The target is a bacterial thiol:disulfide interchange protein.

Target sequence: MQKLKCLALATLGLSISLASCAKTEQTSTLKQQLEKQGYNFVKQIDAPEGLIGWSGFKDEYPSTVFISKDQKYYIVGDLFNAQNTNLTEEAINTHVKGAVLEQIWKSLEQTTWIQDGKKDAPKIVYVFTDVNCPYCHSFWQKARPWVDSGKVQLRHIMVGVIRENSKAQAATILSSNNPEEIFKQFNLNNGKNKIKDMTNIPKILSDKLDNNAETMEKYGFYATPAIVWKNAKGEIESQQGMPKDLQAILD

Starting nanobody, numbered sequentially like the target: QVQLQESGGGLVQAGGSLRLSCAVSGSTLIRITVGWYRQAPGKQREFVASISLLGRTKYRDSVKGRFTISRDNAKNTVYLQMNSLKPEDTAVYYCNADLIRNALGLFVYDYWGQGTQVTVSS

Computed backbone of the complex, before any changes:
């Protein structure tokens, strides 16, 4: 527990001192308090005199934070130099990008997806897909050598974006007793089997499908398939539309 | 340089209609969300409506059923159709856009228009 004692001002021969006490309720630094509020400090960076600069992120949002050396003030914002260079963006690109993308990867795991492949496959690939997406069916078919051999697990994040009824069809698949098998049979038939529209989609299921679509658009994906994977260096990459090089994605 | 240009404001009697437009120019950035906010004198700016990249809409409860947000991608323009206007709808209406440079982009660029006055007389 840290206590701040009041500093007495010089007196004119009197023993009475007027003290301005800052009542501290803190047992932790301002940095630690910001961590409790959800900020992840990644790398200390150069900062203006009197400030300690940090690059980091909260949730999936990168930022820089500048904390006064006396721990009384902090600033969240962009730092520009006199040449109008955004030093915050430079620091984030250099130090924070990998951590934010890893956070995004974890958020994809929390979406509602259909497993395609073995649970213990060494590589996981996320695919935003729509029942009415011809390229999604083509991608599914071309991916079979990697999936069926057990090298890759695809996680199909169902969205309803191509046709007015796509959401209702996705709901039918997700509500079935075996979504994995229904989705597999649908793709084996090149998407030609009719999937019935679910009427009156239950709120829980509708919210799951809305969350999938929100996730897709939050990350700037506007076309299906939208594919997210880790490359051989462990770096997160993405593509939207039918990929030209499946080996780069799936190996 | 990104610019958001609002138009379509003005004076209308209660029960009337206006259509606001927000044109986005000067950018190849991905427009994740485009929306409308409003601010009456002495009050905080408040959310009115938004439309997402995939066309999903959200509305403030007090405007549901009266206001409709829509998007024309060919014109890079977002519209707010305001029907059954009430004096409480009187405010400066601001267009707002959240943009990213590319898919999985780390930086969200937040832009605001200059505002357009909507006045609803009783």
């Amino acid at each position: 527990m840290q206590k701040l004692k009041c500093l007495a001002l010089a007196t004119l021969g009197l023993s009475i001192s007027l003290a301005s006490c800052a009542k501290t309720e803190q047992t932790s630094t301002l940095k630690q308090q910001l961590e409790k509020q959800g900020y992840n400090f990644v790398k200390q960076i150069d900062a203006p005199e009197g400030l300690i600069g940090w690059s980091g992120f909260k949730d999936e949002y990168p930022s820089t934070v500048f904390i006064s050396k006396d721990q009384k003030y902090y600033i969240v914002g962009d730092l520009f130099n006199a040449q109008n260079t955004n030093l915050t963006e430079e620091a984030i690109n250099t130090h924070v990008k990998g951590a934010v993308l890893e956070q995004i990867w974890k958020s994809l795991e929390q979406t509602t997806w259909i497993q395609d492949g073995k649970k213990d496959a060494p590589k996981i690939v996320y695919v935003f897909t729509d029942v009415n997406c011809p390229y999604c069916h083509s991608f599914w078919q071309k991916a079979r050598p990697w999936v069926d051999s057990g090298k890759v697990q695809l996680r199909h994040i169902m969205v309803g974006v191509i046709r007015e009824n796509s959401k209702a069809q996705a709901a039918t698949i997700l509500s079935s007793n075996n979504p994995e098998e229904i989705f597999k049979q649908f793709n084996l038939n090149n998407g030609k089997n009719k999937i019935k529209d679910m009427t009156n989609i239950p709120k829980i299921l509708s919210d799951k499908l809305d969350n999938n679509a929100e996730t897709m658009e939050k990350y700037g994906f506007y076309a299906t398939p939208a594919i997210v994977w880790k490359n051989a260096k462990g770096e997160i990459e993405s593509q939207q539309g039918m990929p030209k090089d499946l080996q780069a994605i799936l190996d | 340089q990104v610019q958001l240009q609002e138009s379509g404001g003005g004076l209308v009697q209660a029960g009337g209609s206006l259509r606001l437009s927000c044109a986005v120019s000067g950018s190849t950035l991905i427009r994740i969300t485009v929306g409308w906010y409003r601010q009456a004198p002495g009050k905080q700016r408040e959310f009115v409506a938004s439309i997402s990249l995939l066309g999903r809409t959200k509305y403030r409860d007090s405007v549901k059923g009266r206001f409709t947000i829509s998007r024309d991608n060919a014109k890079n323009t977002v519209y707010l159709q305001m029907n059954s206007l009430k004096p409480e709808d009187t405010a400066v209406y601001y267009c707002n856009a959240d943009l990213i440079r590319n898919a999985l982009g780390l930086f969200v660029y937040d832009y605001w228009g200059q505002g357009t006055q909507v006045t609803v007389s009783s």

All structures here are models, and each stated effect on binding comes from calculation rather than experiment.

Ile100→Ser, in CDR3 of the starting nanobody, is predicted to be strongly deleterious. Ile100 only grazes target Tyr219 and Gly220, yet with the small, polar serine the complex cannot be placed reliably. Such light contact does not explain the loss, though isoleucine may help shape the loop.

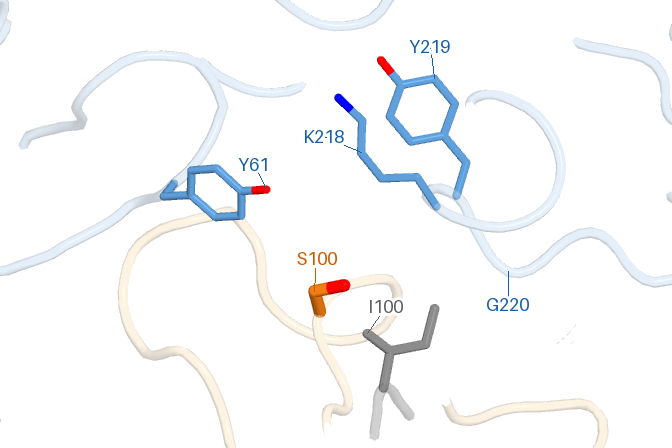
Ile100→Ser near target Tyr219 and Gly220, overlaid on the earlier pose, with the old side chain gray, the new one orange and target residues blue. In every panel, a dashed line is a polar contact in that particular model; some don't hold up in repeat predictions, and the text doesn't count them.

With Leu53→Ala/Leu106→Ser, computed binding goes down sharply. In the starting design, Leu53 of CDR2 rests on target Glu217, Gly220 and Tyr222, and Leu106 of CDR3 on the helical target residues Lys97, Val100 and Leu101. The variant has no dependable pose, plausibly because both loops lose nonpolar surface, although their shares cannot be separated.

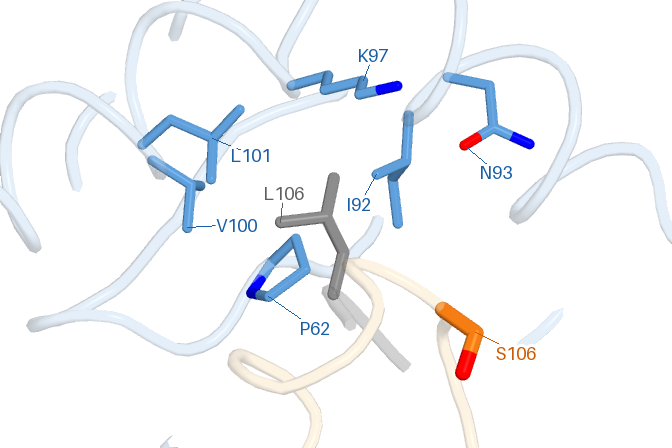
Leu106→Ser overlaid on the earlier pose, near target Lys97, Val100 and Leu101.

Lys58→Ser also takes computed binding far down. This CDR2 lysine forms a salt bridge with target Glu214, whereas serine makes no lasting contact. A long, positive side chain appears to suit this acidic helix.

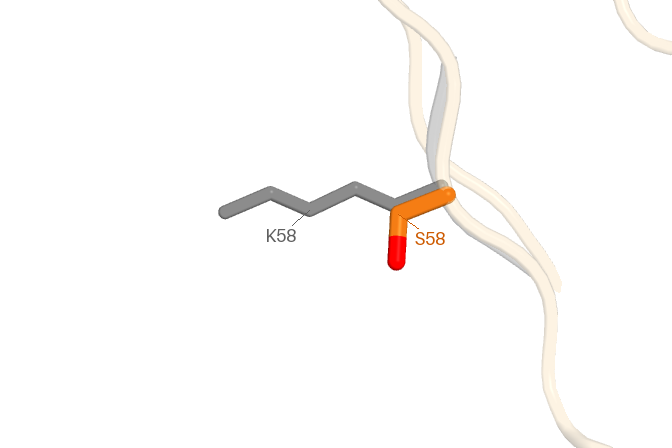
Lys58→Ser, with the earlier binder overlaid on the new pose and no target residue near enough to draw.

Ile100→Val/Leu104→Phe is predicted to be deleterious. Leu104 of CDR3 sits among target Leu101, Tyr219, Phe221 and Ser238, with a backbone-to-backbone hydrogen bond to Tyr219. Phenylalanine reaches target Ile104 and Val228 but gives up Tyr219. Binder Val100 settles on target Gly220 and binder Arg31 on target Tyr222, while binder Leu54 loses its backbone hydrogen bond to target Glu217. The added packing may not repay the lost hydrogen bonds.

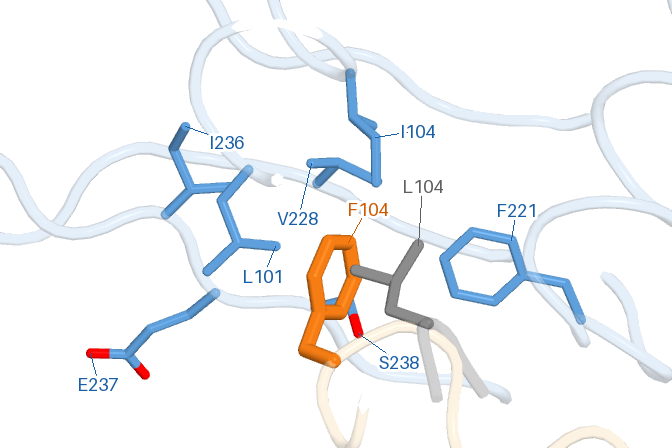
Leu104→Phe among target Leu101, Ile104, Phe221, Val228 and Ser238.

For Leu104→Val alone, computed binding goes down steeply, and no trustworthy pose emerges. Valine is still hydrophobic, but it is shorter and branches close to the backbone, so it probably cannot fill the space between target Leu101, Tyr219 and Phe221.

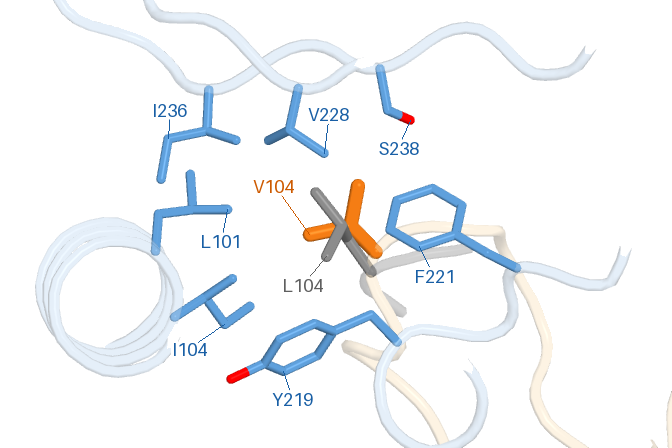
Leu104→Val with target Leu101, Tyr219, Phe221 and Ser238.

Leu104→Gly/Phe107→Tyr is predicted to be highly deleterious, again leaving the pose uncertain. Glycine removes the side chain from that same site, and tyrosine adds a hydroxyl to a CDR3 ring that lies against target Glu89 and Ile92. Given the valine result, losing the leucine could be sufficient cause.

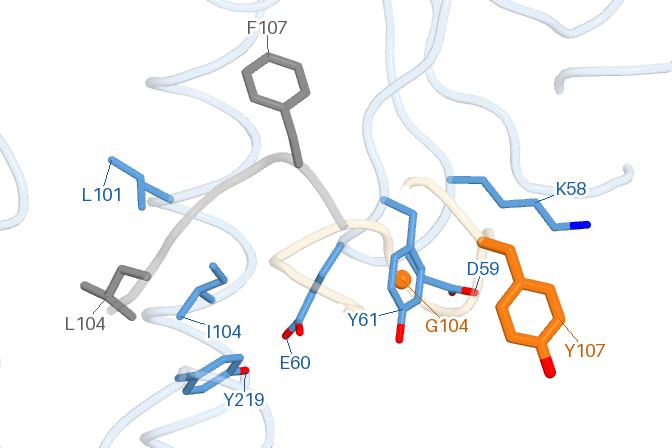
Leu104→Gly/Phe107→Tyr overlaid on the earlier pose, with target Glu60, Tyr61, Leu101 and Tyr219 among the residues drawn.

Computed binding goes down heavily with Leu54→Gly/Tyr109→His. Leu54 of CDR2 covers target Val161, Met216, Glu217 and Tyr222, and Tyr109 of CDR3 hydrogen-bonds to target Glu89. The variant finds no well-defined position. Glycine offers no side-chain packing and histidine has less reach than tyrosine, so either could be responsible.

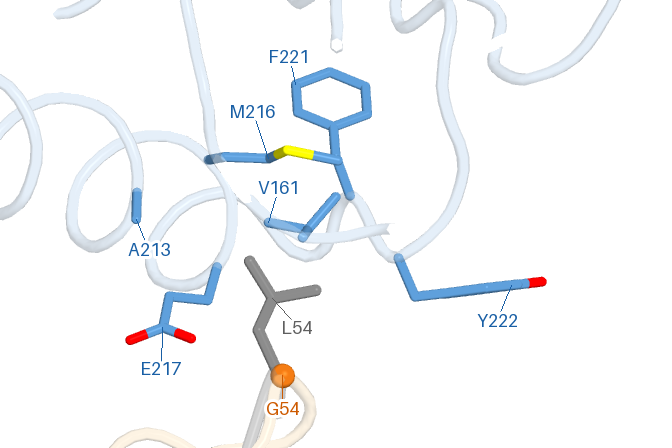
Leu54→Gly overlaid on the earlier pose, beside target Val161, Met216, Glu217 and Tyr222.

Leu53→Gln/Leu99→Asp is predicted to be beneficial and becomes the current lead. Gln53 retains leucine's packing on target Glu217 and Tyr222, and its amide adds hydrogen bonds to the backbone of target Glu217 and Phe221. CDR3 position 99 has no persistent contact before or after. Binder Arg31, Ile100 and Leu104 gain packing on target Tyr222, Gly220 and Val228, respectively, while the Leu54 backbone bond and the contact of binder Ala103 with target Phe221 disappear. Satisfying the target's backbone polar groups is a plausible source of the gain, but neither mutation is tested alone.

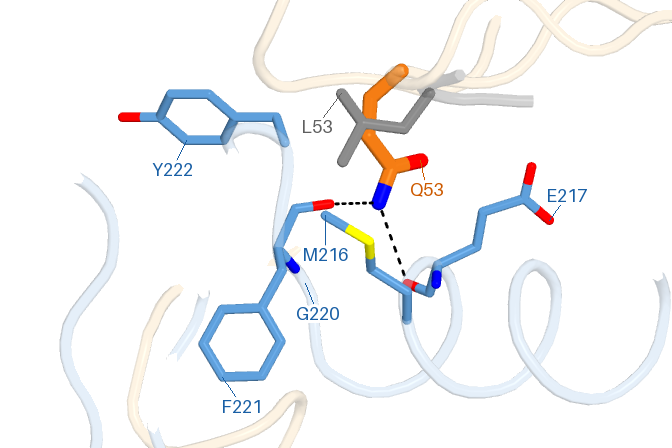
Leu53→Gln with target Glu217, Gly220, Phe221 and Tyr222.

On this new background, Leu104→Trp/Leu106→Gln sends computed binding far down. Tryptophan hydrogen-bonds to the backbone of target Tyr219 but loses leucine's packing on target Ile104, Tyr219 and Val228. Glutamine does not maintain the contacts of Leu106 with target Lys97 and Val100. The nanobody shifts, parting its Phe107 from target Asn93 and its Tyr109 from target Glu89. Excess bulk at one position and polarity at the other may together unseat CDR3.

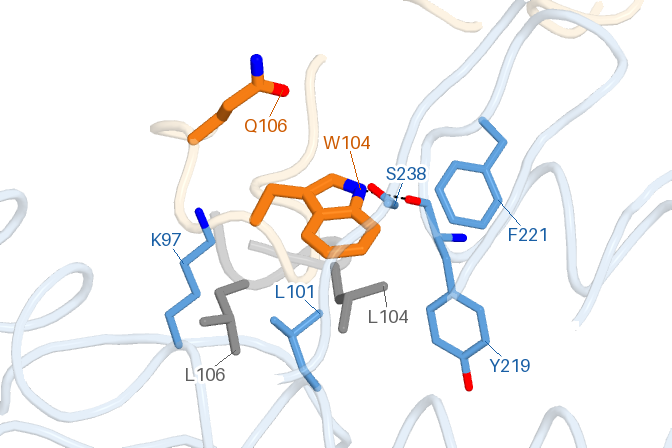
Leu104→Trp/Leu106→Gln near target Lys97, Leu101, Tyr219 and Phe221, with the earlier binder overlaid on the new pose.

Gln53→Lys/Ile100→Ala is predicted to be deleterious. Lysine still meets target Tyr222 and hydrogen-bonds to the backbone of target Glu217, but the bond to target Phe221 goes, perhaps because lysine lacks the amide's ability to both donate and accept. Alanine only brushes target Gly220, where isoleucine packs, and binder Arg56 stops packing on Glu217. Both mutations may contribute.

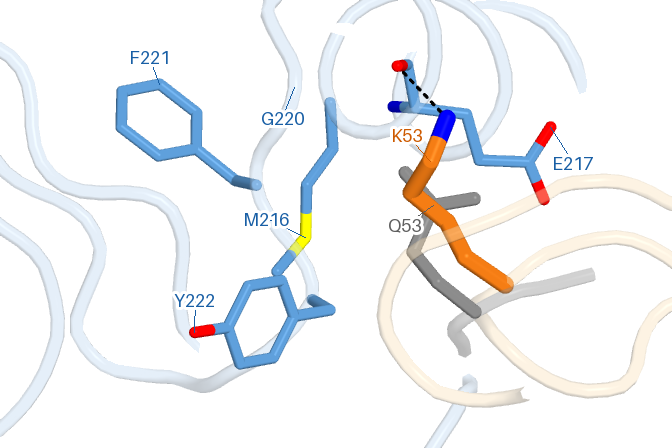
Gln53→Lys with target Glu217, Phe221 and Tyr222.

With Lys58→Tyr/Val108→Leu, computed binding goes down greatly and the pose is unresolved. In the current lead, Lys58 only skims target Glu214, and Val108 of CDR3 has no stable contact. Removing a positive charge near the acidic helix may matter, as with serine, but the contacts alone do not account for the loss.

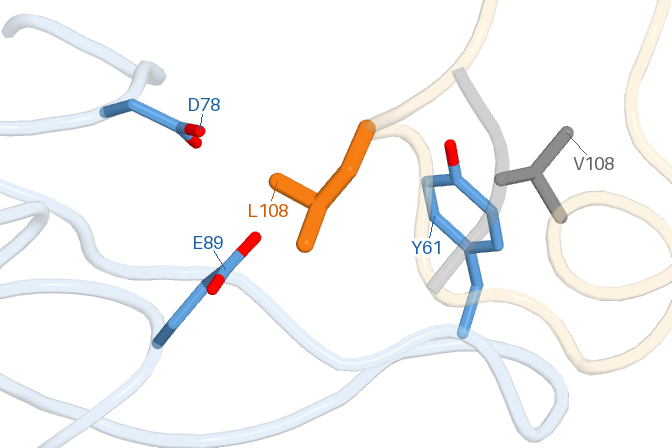
Val108→Leu overlaid on the earlier pose, with target Tyr61, Asp78 and Glu89.

Asp110→Asn raises computed binding, and the variant takes over as the current lead. Neither residue at this CDR3 position touches the target consistently, so contacts offer no explanation. Removing a negative charge could ease repulsion from the acidic target surface or alter the loop's conformation.

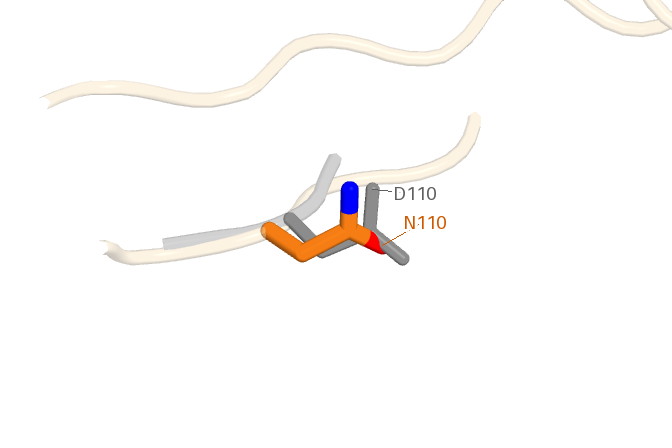
Asp110→Asn, with no target residue close enough to be shown.

Gly105→Leu is predicted to be deleterious. This CDR3 glycine lies lightly against target Lys218 and Tyr219, whereas leucine just reaches target Pro62. Neighbouring binder Leu106 loses its packing on target Val100 and Leu101, suggesting that glycine permits the turn that seats it.

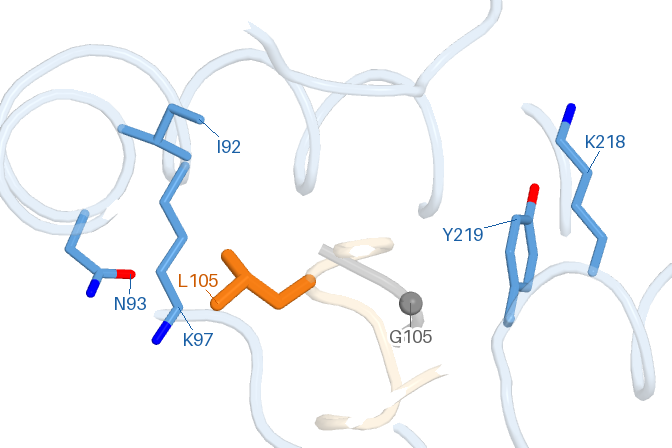
Gly105→Leu with target Lys97, Lys218 and Tyr219.

Computed binding goes down with Lys58→Arg/Phe107→Tyr. Arginine preserves the charge but moves the salt bridge from target Glu214 to Glu217, which binder Arg56 already engages. Tyrosine keeps the ring on target Glu89 and Ile92 and trades packing on target Asn93 for a hydrogen bond. These exchanges look conservative, and it is unclear which carries the cost.

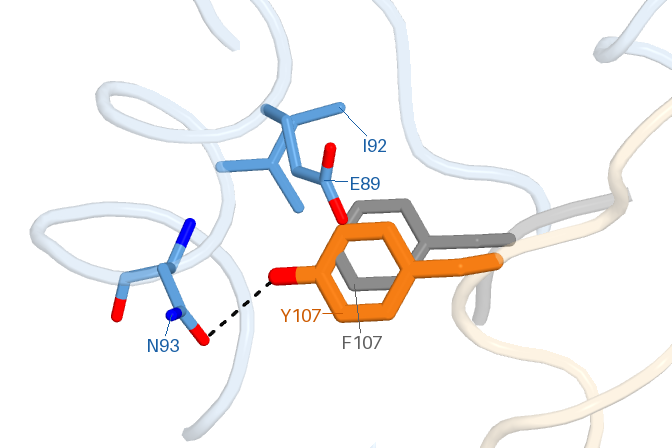
Phe107→Tyr with target Glu89, Ile92 and Asn93.

Ile32→Leu/Ala103→Thr is predicted to be beneficial and is carried forward. CDR1 position 32 makes no steady contact with either side chain, and Thr103 lacks even alanine's faint contact with target Tyr219 and Ser238. Binder Leu104 also loses its backbone bond to Tyr219 and its packing on target Ile104 and Val228. The contacts thus leave the gain unexplained, and an effect on loop shape is only a possibility.

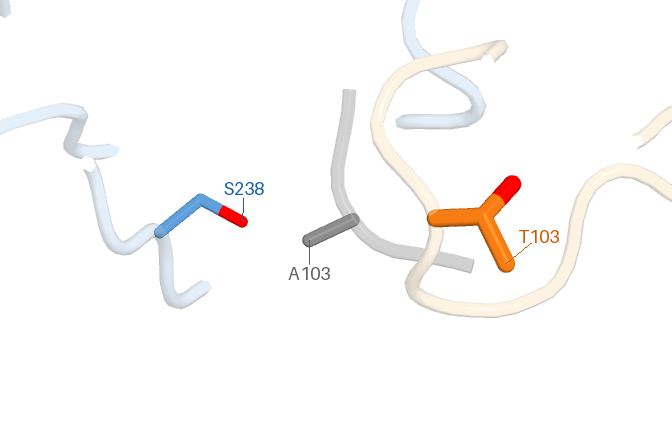
Ala103→Thr beside target Ser238.

The best design overall is Ile32→Leu/Leu53→Gln/Leu99→Asp/Ala103→Thr/Asp110→Asn. Its interface is modelled with confidence, and its computed binding is far above that of the starting nanobody.

Final sequence: QVQLQESGGGLVQAGGSLRLSCAVSGSTLIRLTVGWYRQAPGKQREFVASISQLGRTKYRDSVKGRFTISRDNAKNTVYLQMNSLKPEDTAVYYCNADDIRNTLGLFVYNYWGQGTQVTVSS

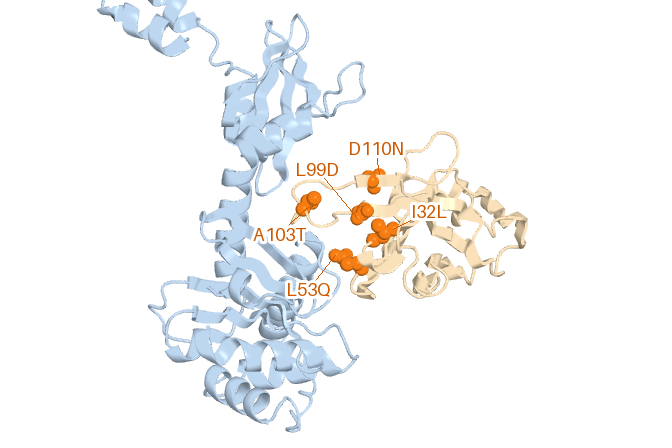
The final complex, with the target pale blue, the binder pale orange and side chains that differ from the start as orange spheres.

Against this target, the predictions favor a hydrophobic CDR3 tip. Binder Leu104 fits among target Leu101, Tyr219, Phe221 and Ser238, and every variant with a smaller or aromatic residue there fares worse. Binder Gly105 appears to let Leu106 lie on target Pro62, Lys97, Val100 and Leu101. Binder Phe107 and Tyr109 supply aromatic packing around target Glu89, with a hydrogen bond from the tyrosine, and Ile100 supplies nonpolar bulk over target Gly220.

In CDR2, the models favor Leu54 against target Val161, Met216 and Tyr222, an amide at binder position 53 for the backbone of target Glu217 and Phe221, and the Ser52 hydroxyl for Glu217. Binder Arg56 provides positive charge for target Asp210, Glu214 and Glu217, and lysine remains preferred at binder position 58 despite its intermittent contact. Ile30 and Arg31 of CDR1 add packing on target Tyr222.

The predictions argue against shrinking the binder's contacting leucines or Ile100, adding bulk at binder positions 104 and 105, or removing the charge of Lys58, although several of these changes are seen only in pairs. Every predicted gain includes a mutation with no steady target contact, so such loop positions are worth varying while the hydrophobic anchors stay in place.